# Designing a minibinder for an ArsD family protein

The target is an ArsD family arsenic metallochaperone from Thermoplasmata, and the sequence used here may be a single domain of it. Its site combines a surface of helices and strands with an extended loop near the end of the chain.

Target sequence: MDFDMTVYESEAARSRDPADTERFERSYEALAAAGIGIRRVMCASAEDLGDGEAASIVAKQGMDALPICEYQGVDISVGQYPSDQDLADFLDVPDGVLSVDRSKPPAMGNDIQPACACRPVR

Starting binder, 89 residues: SERKRIIREIMEGHKEGLRELEAEIEAGNKEDLWTEDEKHGVYFYVEWDVEERVFRVYAEYEGEAYKFNAKDLYELAYLYARYLKRVLR

Predicted starting complex, target first:
């Protein structure tokens, strides 16, 4: 099975934020019931992360950087599970599968703003 | 899928230019700190603001343009992916 999204996680990370873990578990199960899979990798040490971007982050910040979620090689969340909004957007989730709270938008990088279509001249 | 392939090609296609830009920033260059790329009708222009220490991005697709900022290449890659998922639905 091809997966577009992989979550690297650890027992320590799950214990550190049980509420975020439980939220992700509910979303993971809802996605699976809708036929949308996420690859999950339980990591005991840095060697379990392979050689991608998540491995580079852990090499720099340590295992406390987990959980790390990658979408097609791009790390879309670090230190927490991916939000329900990111799950919905990146996995093209049909309406009604996830409970997405739109009253609290993501804090990081959420300012993609309309602009005049005028390419910079260099 | 075709959409997934297109997104991957766009993101991979600009990685070298962005890495070169980062190298110039780390070397202390203060002029001509920009890179651009266009694939599958999606245009990206990225420049480094030396004073504010952020990447400033202009993105354009099918006559609609957007701007966003990123503090590093990690945040930039996330915003690229999120933008592409939005415009290439």
């Amino acid at each position: 099975m091809d997966f577009d999204m992989t979550v690297y996680e650890s027992e320590a990370a799950r214990s550190r934020d049980p509420a975020d873990t439980e939220r992700f578990e509910r979303s993971y199960e809802a996605l699976a019931a809708a036929g949308i899979g996420i690859r999950r990798v339980m990591c005991a040490s840095a060697e379990d992360l392979g050689d991608g971007e998540a491995a580079s982050i852990v090499a720099k910040q340590g295992m406390d950087a987990l959980p790390i979620c990658e979408y097609q090689g791009v790390d879309i969340s670090v230190g927490q599970y991916p939000s329900d909004q990111d799950l919905a957007d990146f996995l093209d989730v049909p309406d009604g599968v996830l409970s997405v709270d739109r009253s609290k938008p993501p804090a990081m990088g959420n300012d993609i703003q309309p602009a005049c279509a005028c390419r910079p001249v260099r | 899928s075709e959409r997934k392939r297109i997104i991957r090609e766009i993101m991979e296609g600009h990685k070298e230019g962005l890495r070169e830009l980062e190298a110039e920033i780390e070397a202390g260059n203060k002029e001509d700190l920009w890179t651009e790329d266009e694939k599958h009708g999606v245009y990206f222009y990225v420049e480094w603001d030396v004073e504010e220490r952020v990447f400033r991005v202009y993105a354009e697709y099918e006559g609609e343009a957007y701007k966003f900022n990123a503090k590093d290449l990690y945040e930039l890659a996330y915003l690229y992916a999120r933008y592409l998922k939005r415009v290439l639905r």

Both the structures and the outcomes below are computed, and no affinity has been measured.

At the start, the binder's second helix lies against target Ile57, Ile76, Asp86 and Phe90, while its sheet meets the target loop from Ile112 to Arg122. Every mutation is in the binder, and each variant is compared with the parent, the best design so far.

## Variant 1

Carrying phenylalanine in place of Tyr43 and leucine in place of Glu60, the modelled complex appears far less stable than the parent's. Both original residues sit in the sheet and touch target Arg119, with Glu60 forming a salt bridge. The mutations remove a hydroxyl and a negative charge, plausibly leaving that arginine short of polar partners. The variant has no reliable pose to test this against.

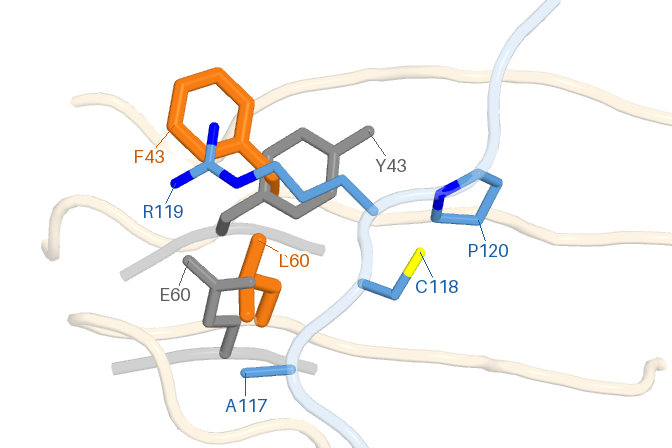
Leu60 and Phe43 near target Arg119, overlaid on the parent's pose, with old side chains gray, new ones orange and target residues blue. Each close-up shows one of several predicted models, with close polar atoms joined by dashes; only those that persist from model to model count as bonds in the text.

## Variant 2

The mutations are tyrosine in place of Trp34, lysine in place of Tyr78 and phenylalanine in place of Ala81, and the predicted verdict is stabilizing. On the second helix, Ala81 reaches only target Phe90, whereas Phe81 also meets Tyr71, Gln72, Val74 and Ile76. Lys78 still lies against target Ile76 and Phe90, and replaces a hydrogen bond to Asp86 with a salt bridge. Tyr34, in the first strand, keeps the contact with target Arg122.

Fuller packing and charge pairing could both help, though their shares cannot be separated. This variant becomes the parent.

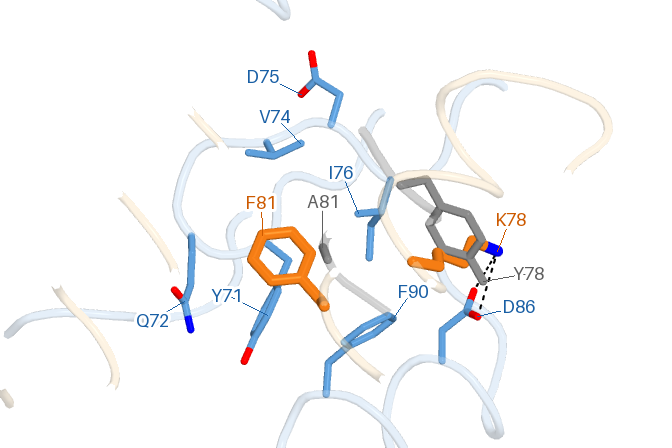
Lys78 and Phe81 beside target Tyr71, Val74, Ile76, Asp86 and Phe90.

## Variant 3

According to the structural model, tryptophan in place of Tyr58 with isoleucine in place of Ala65 decreases binding. In the third strand, Tyr58 runs along target residues 117 to 120 and hydrogen bonds to the Cys118 backbone; Trp58 touches only Pro120. In the fourth, Ile65 keeps the backbone bond to target Ala115 but loses Ala117. The larger side chains seem to fit the loop less closely, and the parent stays.

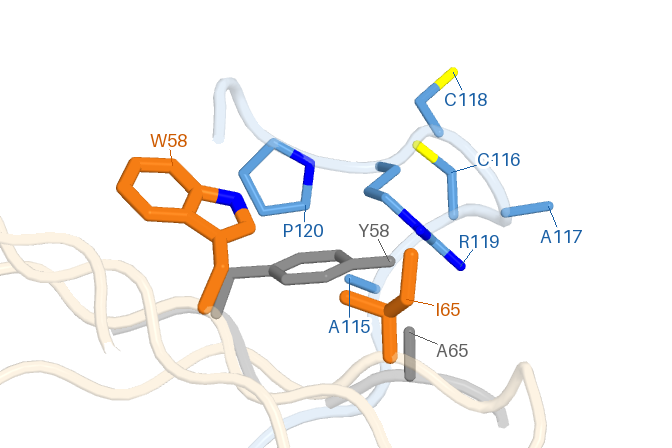
Ile65 and Trp58 along the target loop from Ala115 to Pro120.

## Variant 4

Alanine in place of Glu38 with phenylalanine in place of Tyr66 is expected to lower affinity. The first strand loses its salt bridge to target Arg119. Tyr66, in the fourth strand, rests on target Met108, Ile112, Gln113 and Pro114, while Phe66 only grazes Ile112 and Gln113. Either loss could explain the decline, and neither mutation is kept.

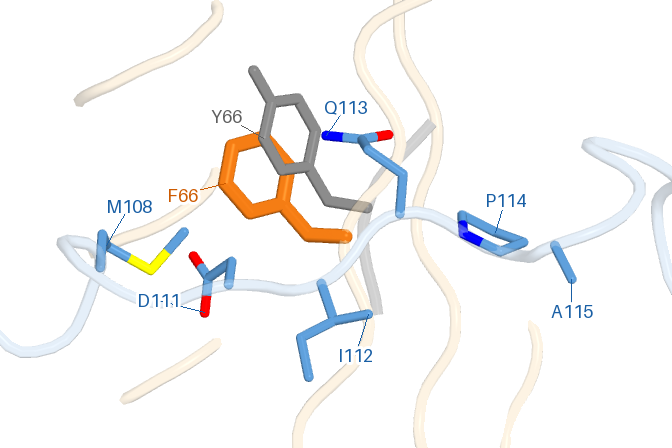
Phe66 near target Met108, Ile112, Gln113 and Pro114.

## Variant 5

With aspartate in place of Glu38, arginine in place of Tyr74 and asparagine in place of Arg82, the predicted complex looks much less stable. It has no trustworthy pose, so we reason from the parent. Aspartate may be too short to reach target Arg119, and asparagine cannot form the salt bridge to target Asp89. Arg74 brings a charge where the second helix laid an aromatic ring on target Ile57, Ile76 and Val78. The parent stands.

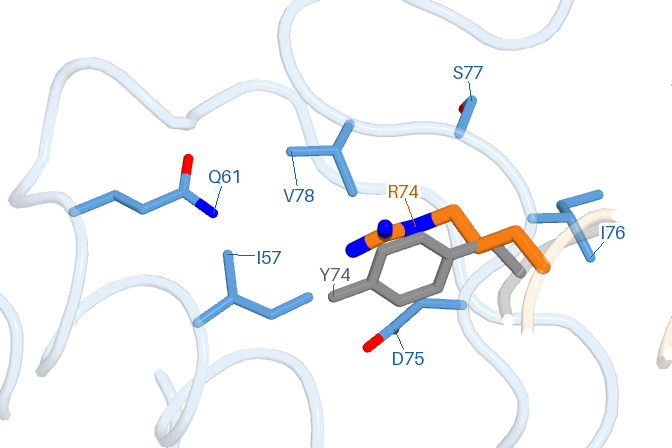
Arg74 with target Ile57, Asp75, Ile76 and Val78.

## Variant 6

Glycine in place of Arg19 with methionine in place of Lys78 is predicted to be strongly destabilizing, and is discarded. Arg19 has no steady target contact, but glycine may weaken the first helix. Methionine resembles lysine in length yet cannot pair with the charge of target Asp86. Both explanations are tentative, since the variant cannot be placed with confidence.

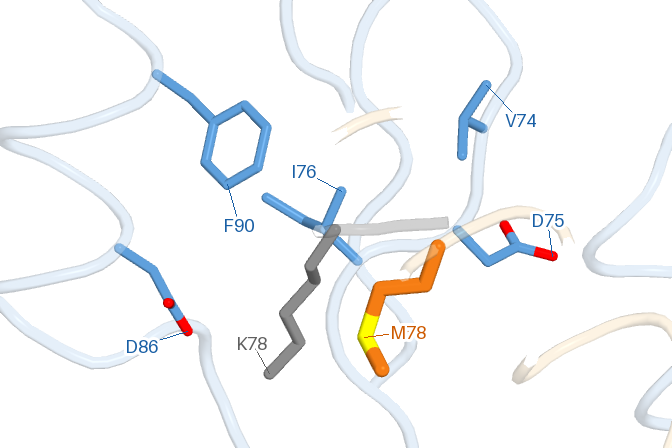
Met78 near target Ile76, Asp86 and Phe90.

## Variant 7

In the model, isoleucine in place of Leu33 with tryptophan in place of Tyr34 increases binding. Position 33, in the first strand, makes no lasting target contact either way, and both rings at 34 rest on target Arg122. The nearby binder Asp32 gains a salt bridge to that arginine. Isoleucine's preference for strands or tryptophan's broader face might help arrange this corner. The variant is the new parent.

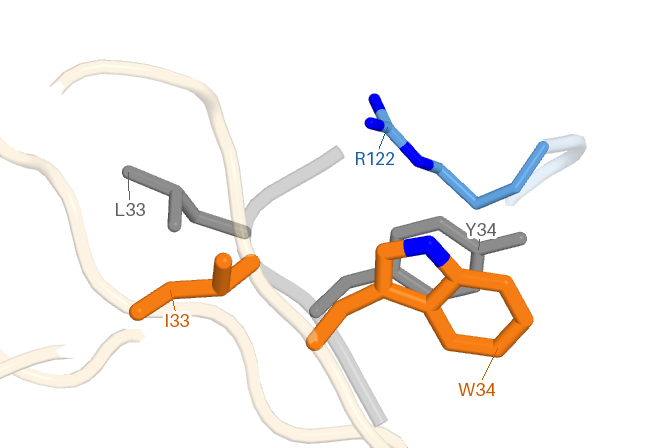
Trp34 and Ile33 near target Arg122.

## Variant 8

Methionine in place of Glu38 with histidine in place of Glu60 is expected to lower affinity sharply. Both glutamates form salt bridges with target Arg119, and neither replacement holds a steady contact. Binder Tyr58 also loses its packing on target Ala117 and Cys118, suggesting that the acids help seat the surrounding loop. We keep the parent.

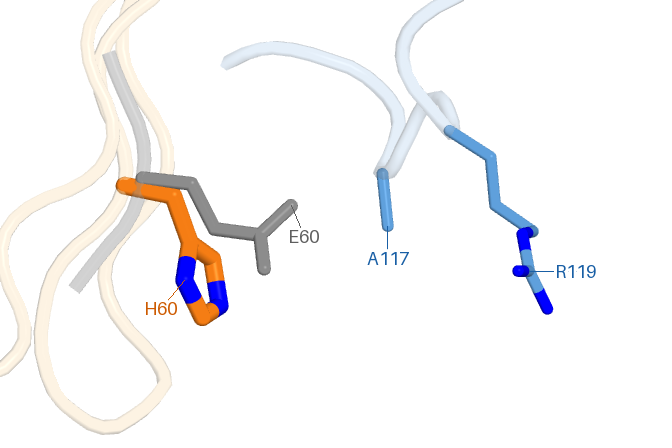
His60 with target Ala117 and Arg119.

## Variant 9

Carrying tyrosine in place of Trp34 and tryptophan in place of Tyr45, the computed complex appears less stable. Position 34 still touches target Arg122, and position 45, in the second strand, still touches Pro120 and Arg122. The contacts do not explain the decline, and the parent is retained.

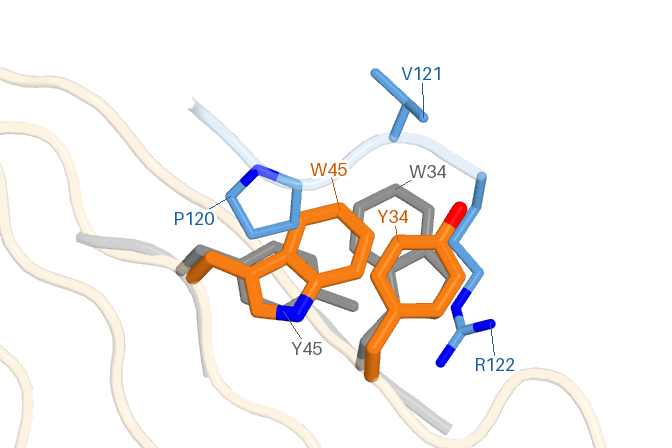
Trp45 and Tyr34 beside target Pro120, Val121 and Arg122.

## Variant 10

For alanine in place of Asp32 and methionine in place of Arg86, the predicted verdict is heavily destabilizing. The binder loop loses its salt bridge to target Arg122. On the second helix, Met86 keeps the contact with target Met108 but gives up both packing and a hydrogen bond to the backbone at Ala107. Removing two polar anchors probably loosens the interface, so the parent stays.

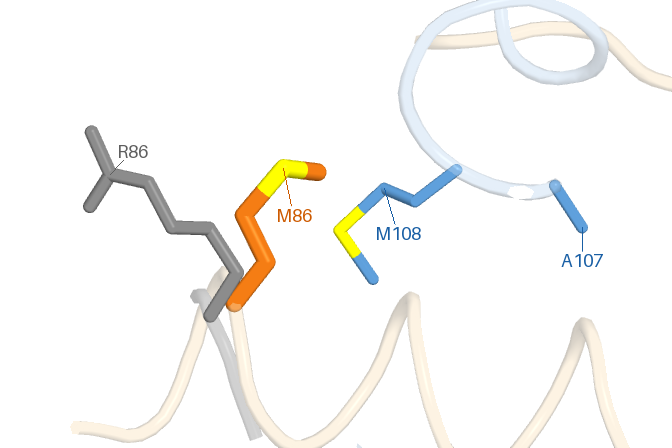
Met86 near target Ala107 and Met108.

## Variant 11

The structural model has valine in place of Phe68 with tyrosine in place of Leu79 greatly decreasing binding. In the parent, these residues meet target Ile112 from the fourth strand and the second helix. Both lose it: Val68 now touches target Gly109, and Tyr79 touches Ala107. The loop appears to shift when the hydrophobic seat for Ile112 is reshaped. Neither mutation is kept.

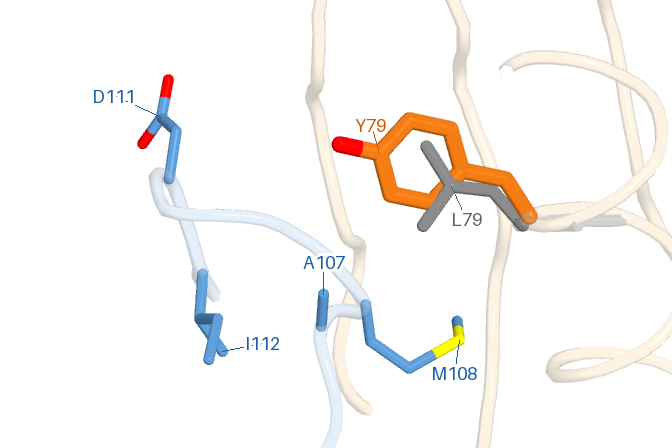
Tyr79 with target Ala107, Met108, Asp111 and Ile112.

## Variant 12

Glutamine in place of Tyr43, phenylalanine in place of Tyr45 and isoleucine in place of Lys78 are together expected to reduce affinity greatly. No dependable pose emerges. Relative to the parent, the variant lacks a ring against target Arg119, a hydroxyl near Arg122 and a positive partner for Asp86. Any of these could matter, and the parent remains.

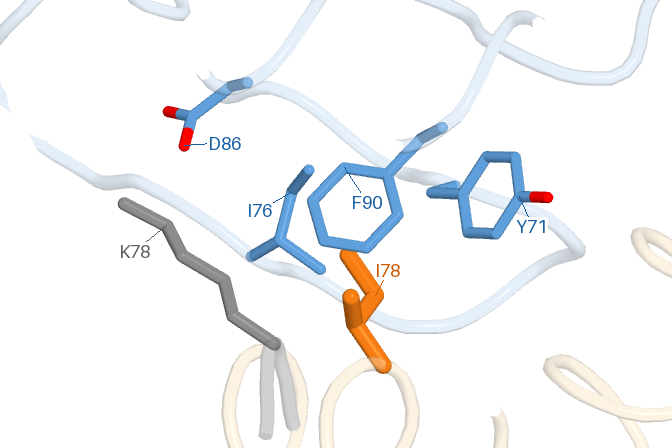
Ile78 overlaid on the parent's pose, near target Tyr71, Ile76, Asp86 and Phe90.

## Variant 13

With valine in place of Lys67 and asparagine in place of Arg82, the modelled complex appears less stable. Val67 preserves the fourth strand's backbone bond to target Gln113 and its contact with Ala115. Asn82 touches target Met108 but loses the salt bridge to Asp89, and binder Lys85 loses its own to target Asp92. Weaker charge pairing along the helix is a likely cause. The parent is unchanged.

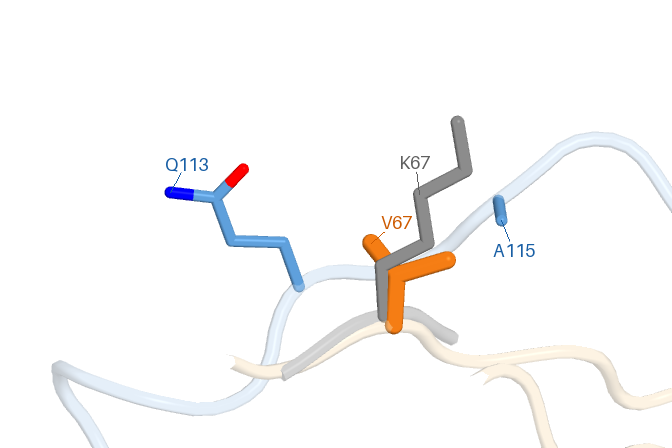
Val67 beside target Gln113 and Ala115.

## Variant 14

Arginine in place of Lys67 with tyrosine in place of Phe81 is predicted to destabilize binding. Arg67 makes the same contacts as lysine. Tyr81 gains a hydrogen bond to target Tyr71 and still meets Phe90, but leaves Gln72, Val74 and Ile76. The new bond seemingly fails to repay the lost packing, and the variant is set aside.

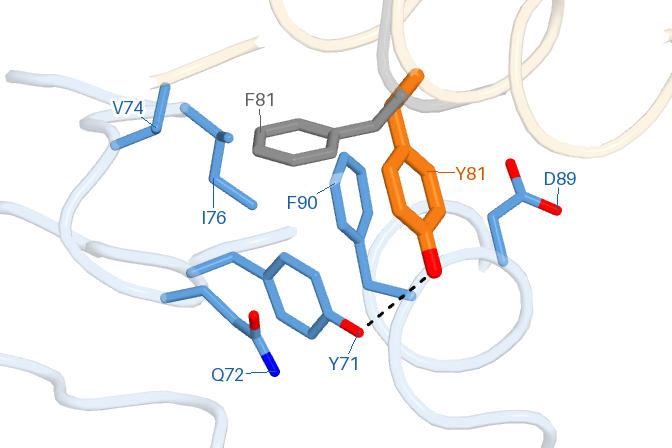
Tyr81 with target Tyr71, Gln72, Val74, Ile76 and Phe90.

## Variant 15

According to the model, aspartate in place of Glu26, glutamine in place of Tyr43 and glutamate in place of Phe68 decrease binding severely. The pose is uncertain, leaving only inference. Asp26 shortens the first helix's reach toward target Lys60, Gln43 removes the ring beside Arg119, and Glu68 puts a charge where hydrophobic Ile112 rests. We keep the parent.

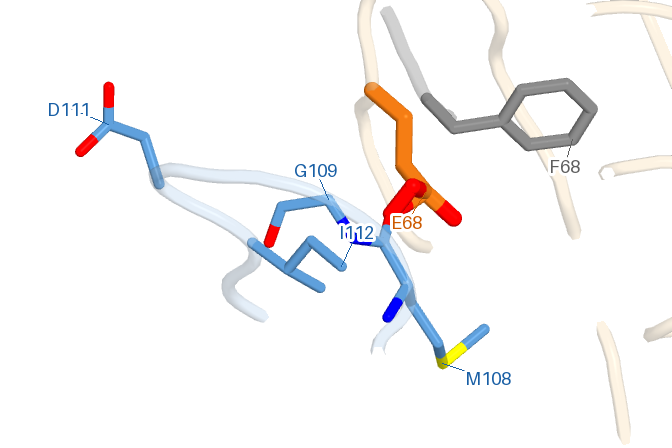
Glu68 near target Met108, Asp111 and Ile112.

## Variant 16

Asparagine in place of Lys15 with valine in place of Asp32 is expected to lower affinity substantially. On the first helix, Asn15 touches target Val74 and trades a salt bridge to Glu53 for a hydrogen bond. Val32 touches target Arg122 without pairing with its charge, and binder Glu38 loses its bridge to Arg119. The new packing apparently cannot replace these ion pairs, so the parent stays.

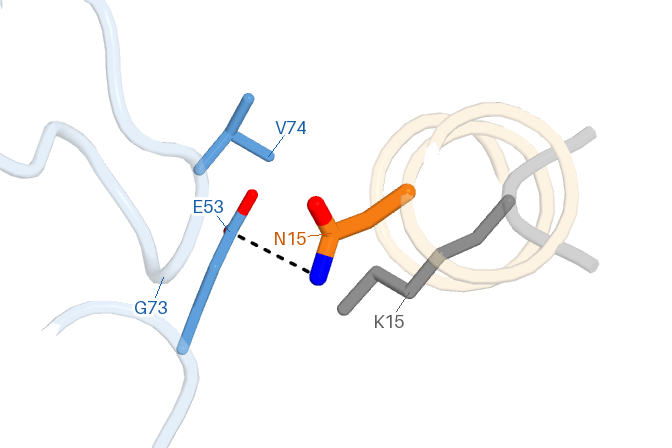
Asn15 beside target Glu53, Gly73 and Val74.

## Variant 17

Carrying arginine in place of Leu73 and phenylalanine in place of Tyr83, the predicted complex appears more stable. Both positions are on the second helix. Leu73 has no steady target contact, whereas Arg73 forms a salt bridge to target Glu53. Binder Lys15 gives up that partner and settles against target Val74, while Phe83 keeps the contact with Met108. The new pairing may underlie the gain, though neither mutation is tested alone. Both are kept.

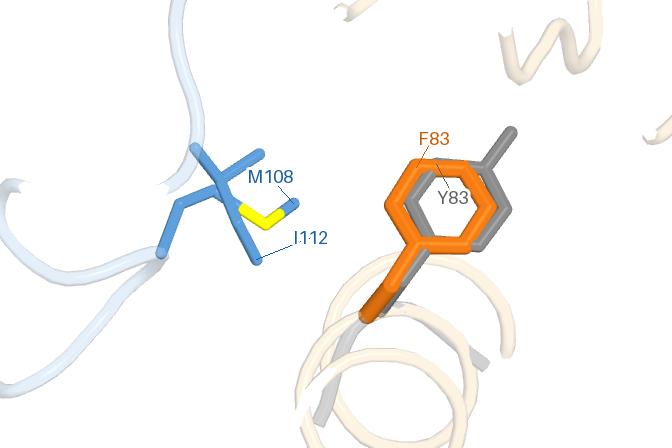
Phe83 near target Met108 and Ile112.

## What the target asks of a binder

Variant 17 is the best design, with a confidently modelled interface and predicted binding far better than at the start. It differs from the starting binder by Ile33, Arg73, Lys78, Phe81 and Phe83, with position 34 back to tryptophan.

Final binder: SERKRIIREIMEGHKEGLRELEAEIEAGNKEDIWTEDEKHGVYFYVEWDVEERVFRVYAEYEGEAYKFNAKDRYELAKLYFRFLKRVLR

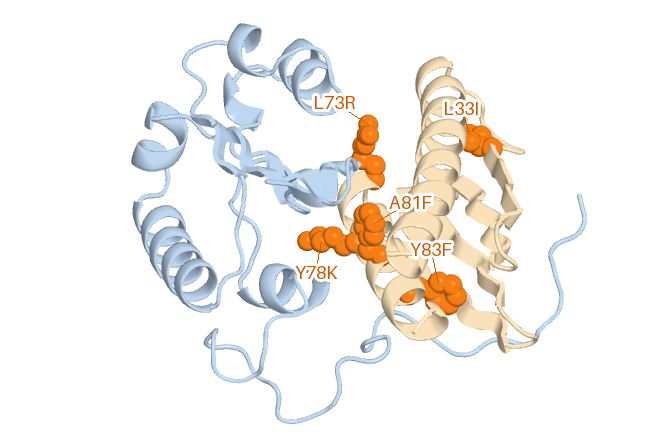
The final complex, with the target pale blue, the binder pale orange and side chains that differ from the start as orange spheres.

Because every variant combines mutations, preferences at single positions remain inferences. On the second helix, the predictions favor aromatic rings at 74 and 81, covering the target's hydrophobic surface from Ile57 to Phe90. Around them, they favor positive side chains at 73, 78, 82 and 85, facing target Glu53, Asp86, Asp89 and Asp92, and arginine at 86 beside Met108.

Along the target loop, they favor Phe68 and Leu79 against Ile112, with Ala65 and Tyr58 fitting closely beside the backbone pairing of the fourth strand. Target Arg119 and Arg122 appear to want both acids and rings: binder Glu38, Glu60 and Tyr43 for the first, and Asp32, Trp34 and Tyr45 for the second.

The predictions disfavor neutralizing these charges, adding bulk at 58 and 65, and placing charged or more polar groups at 68, 74 and 81.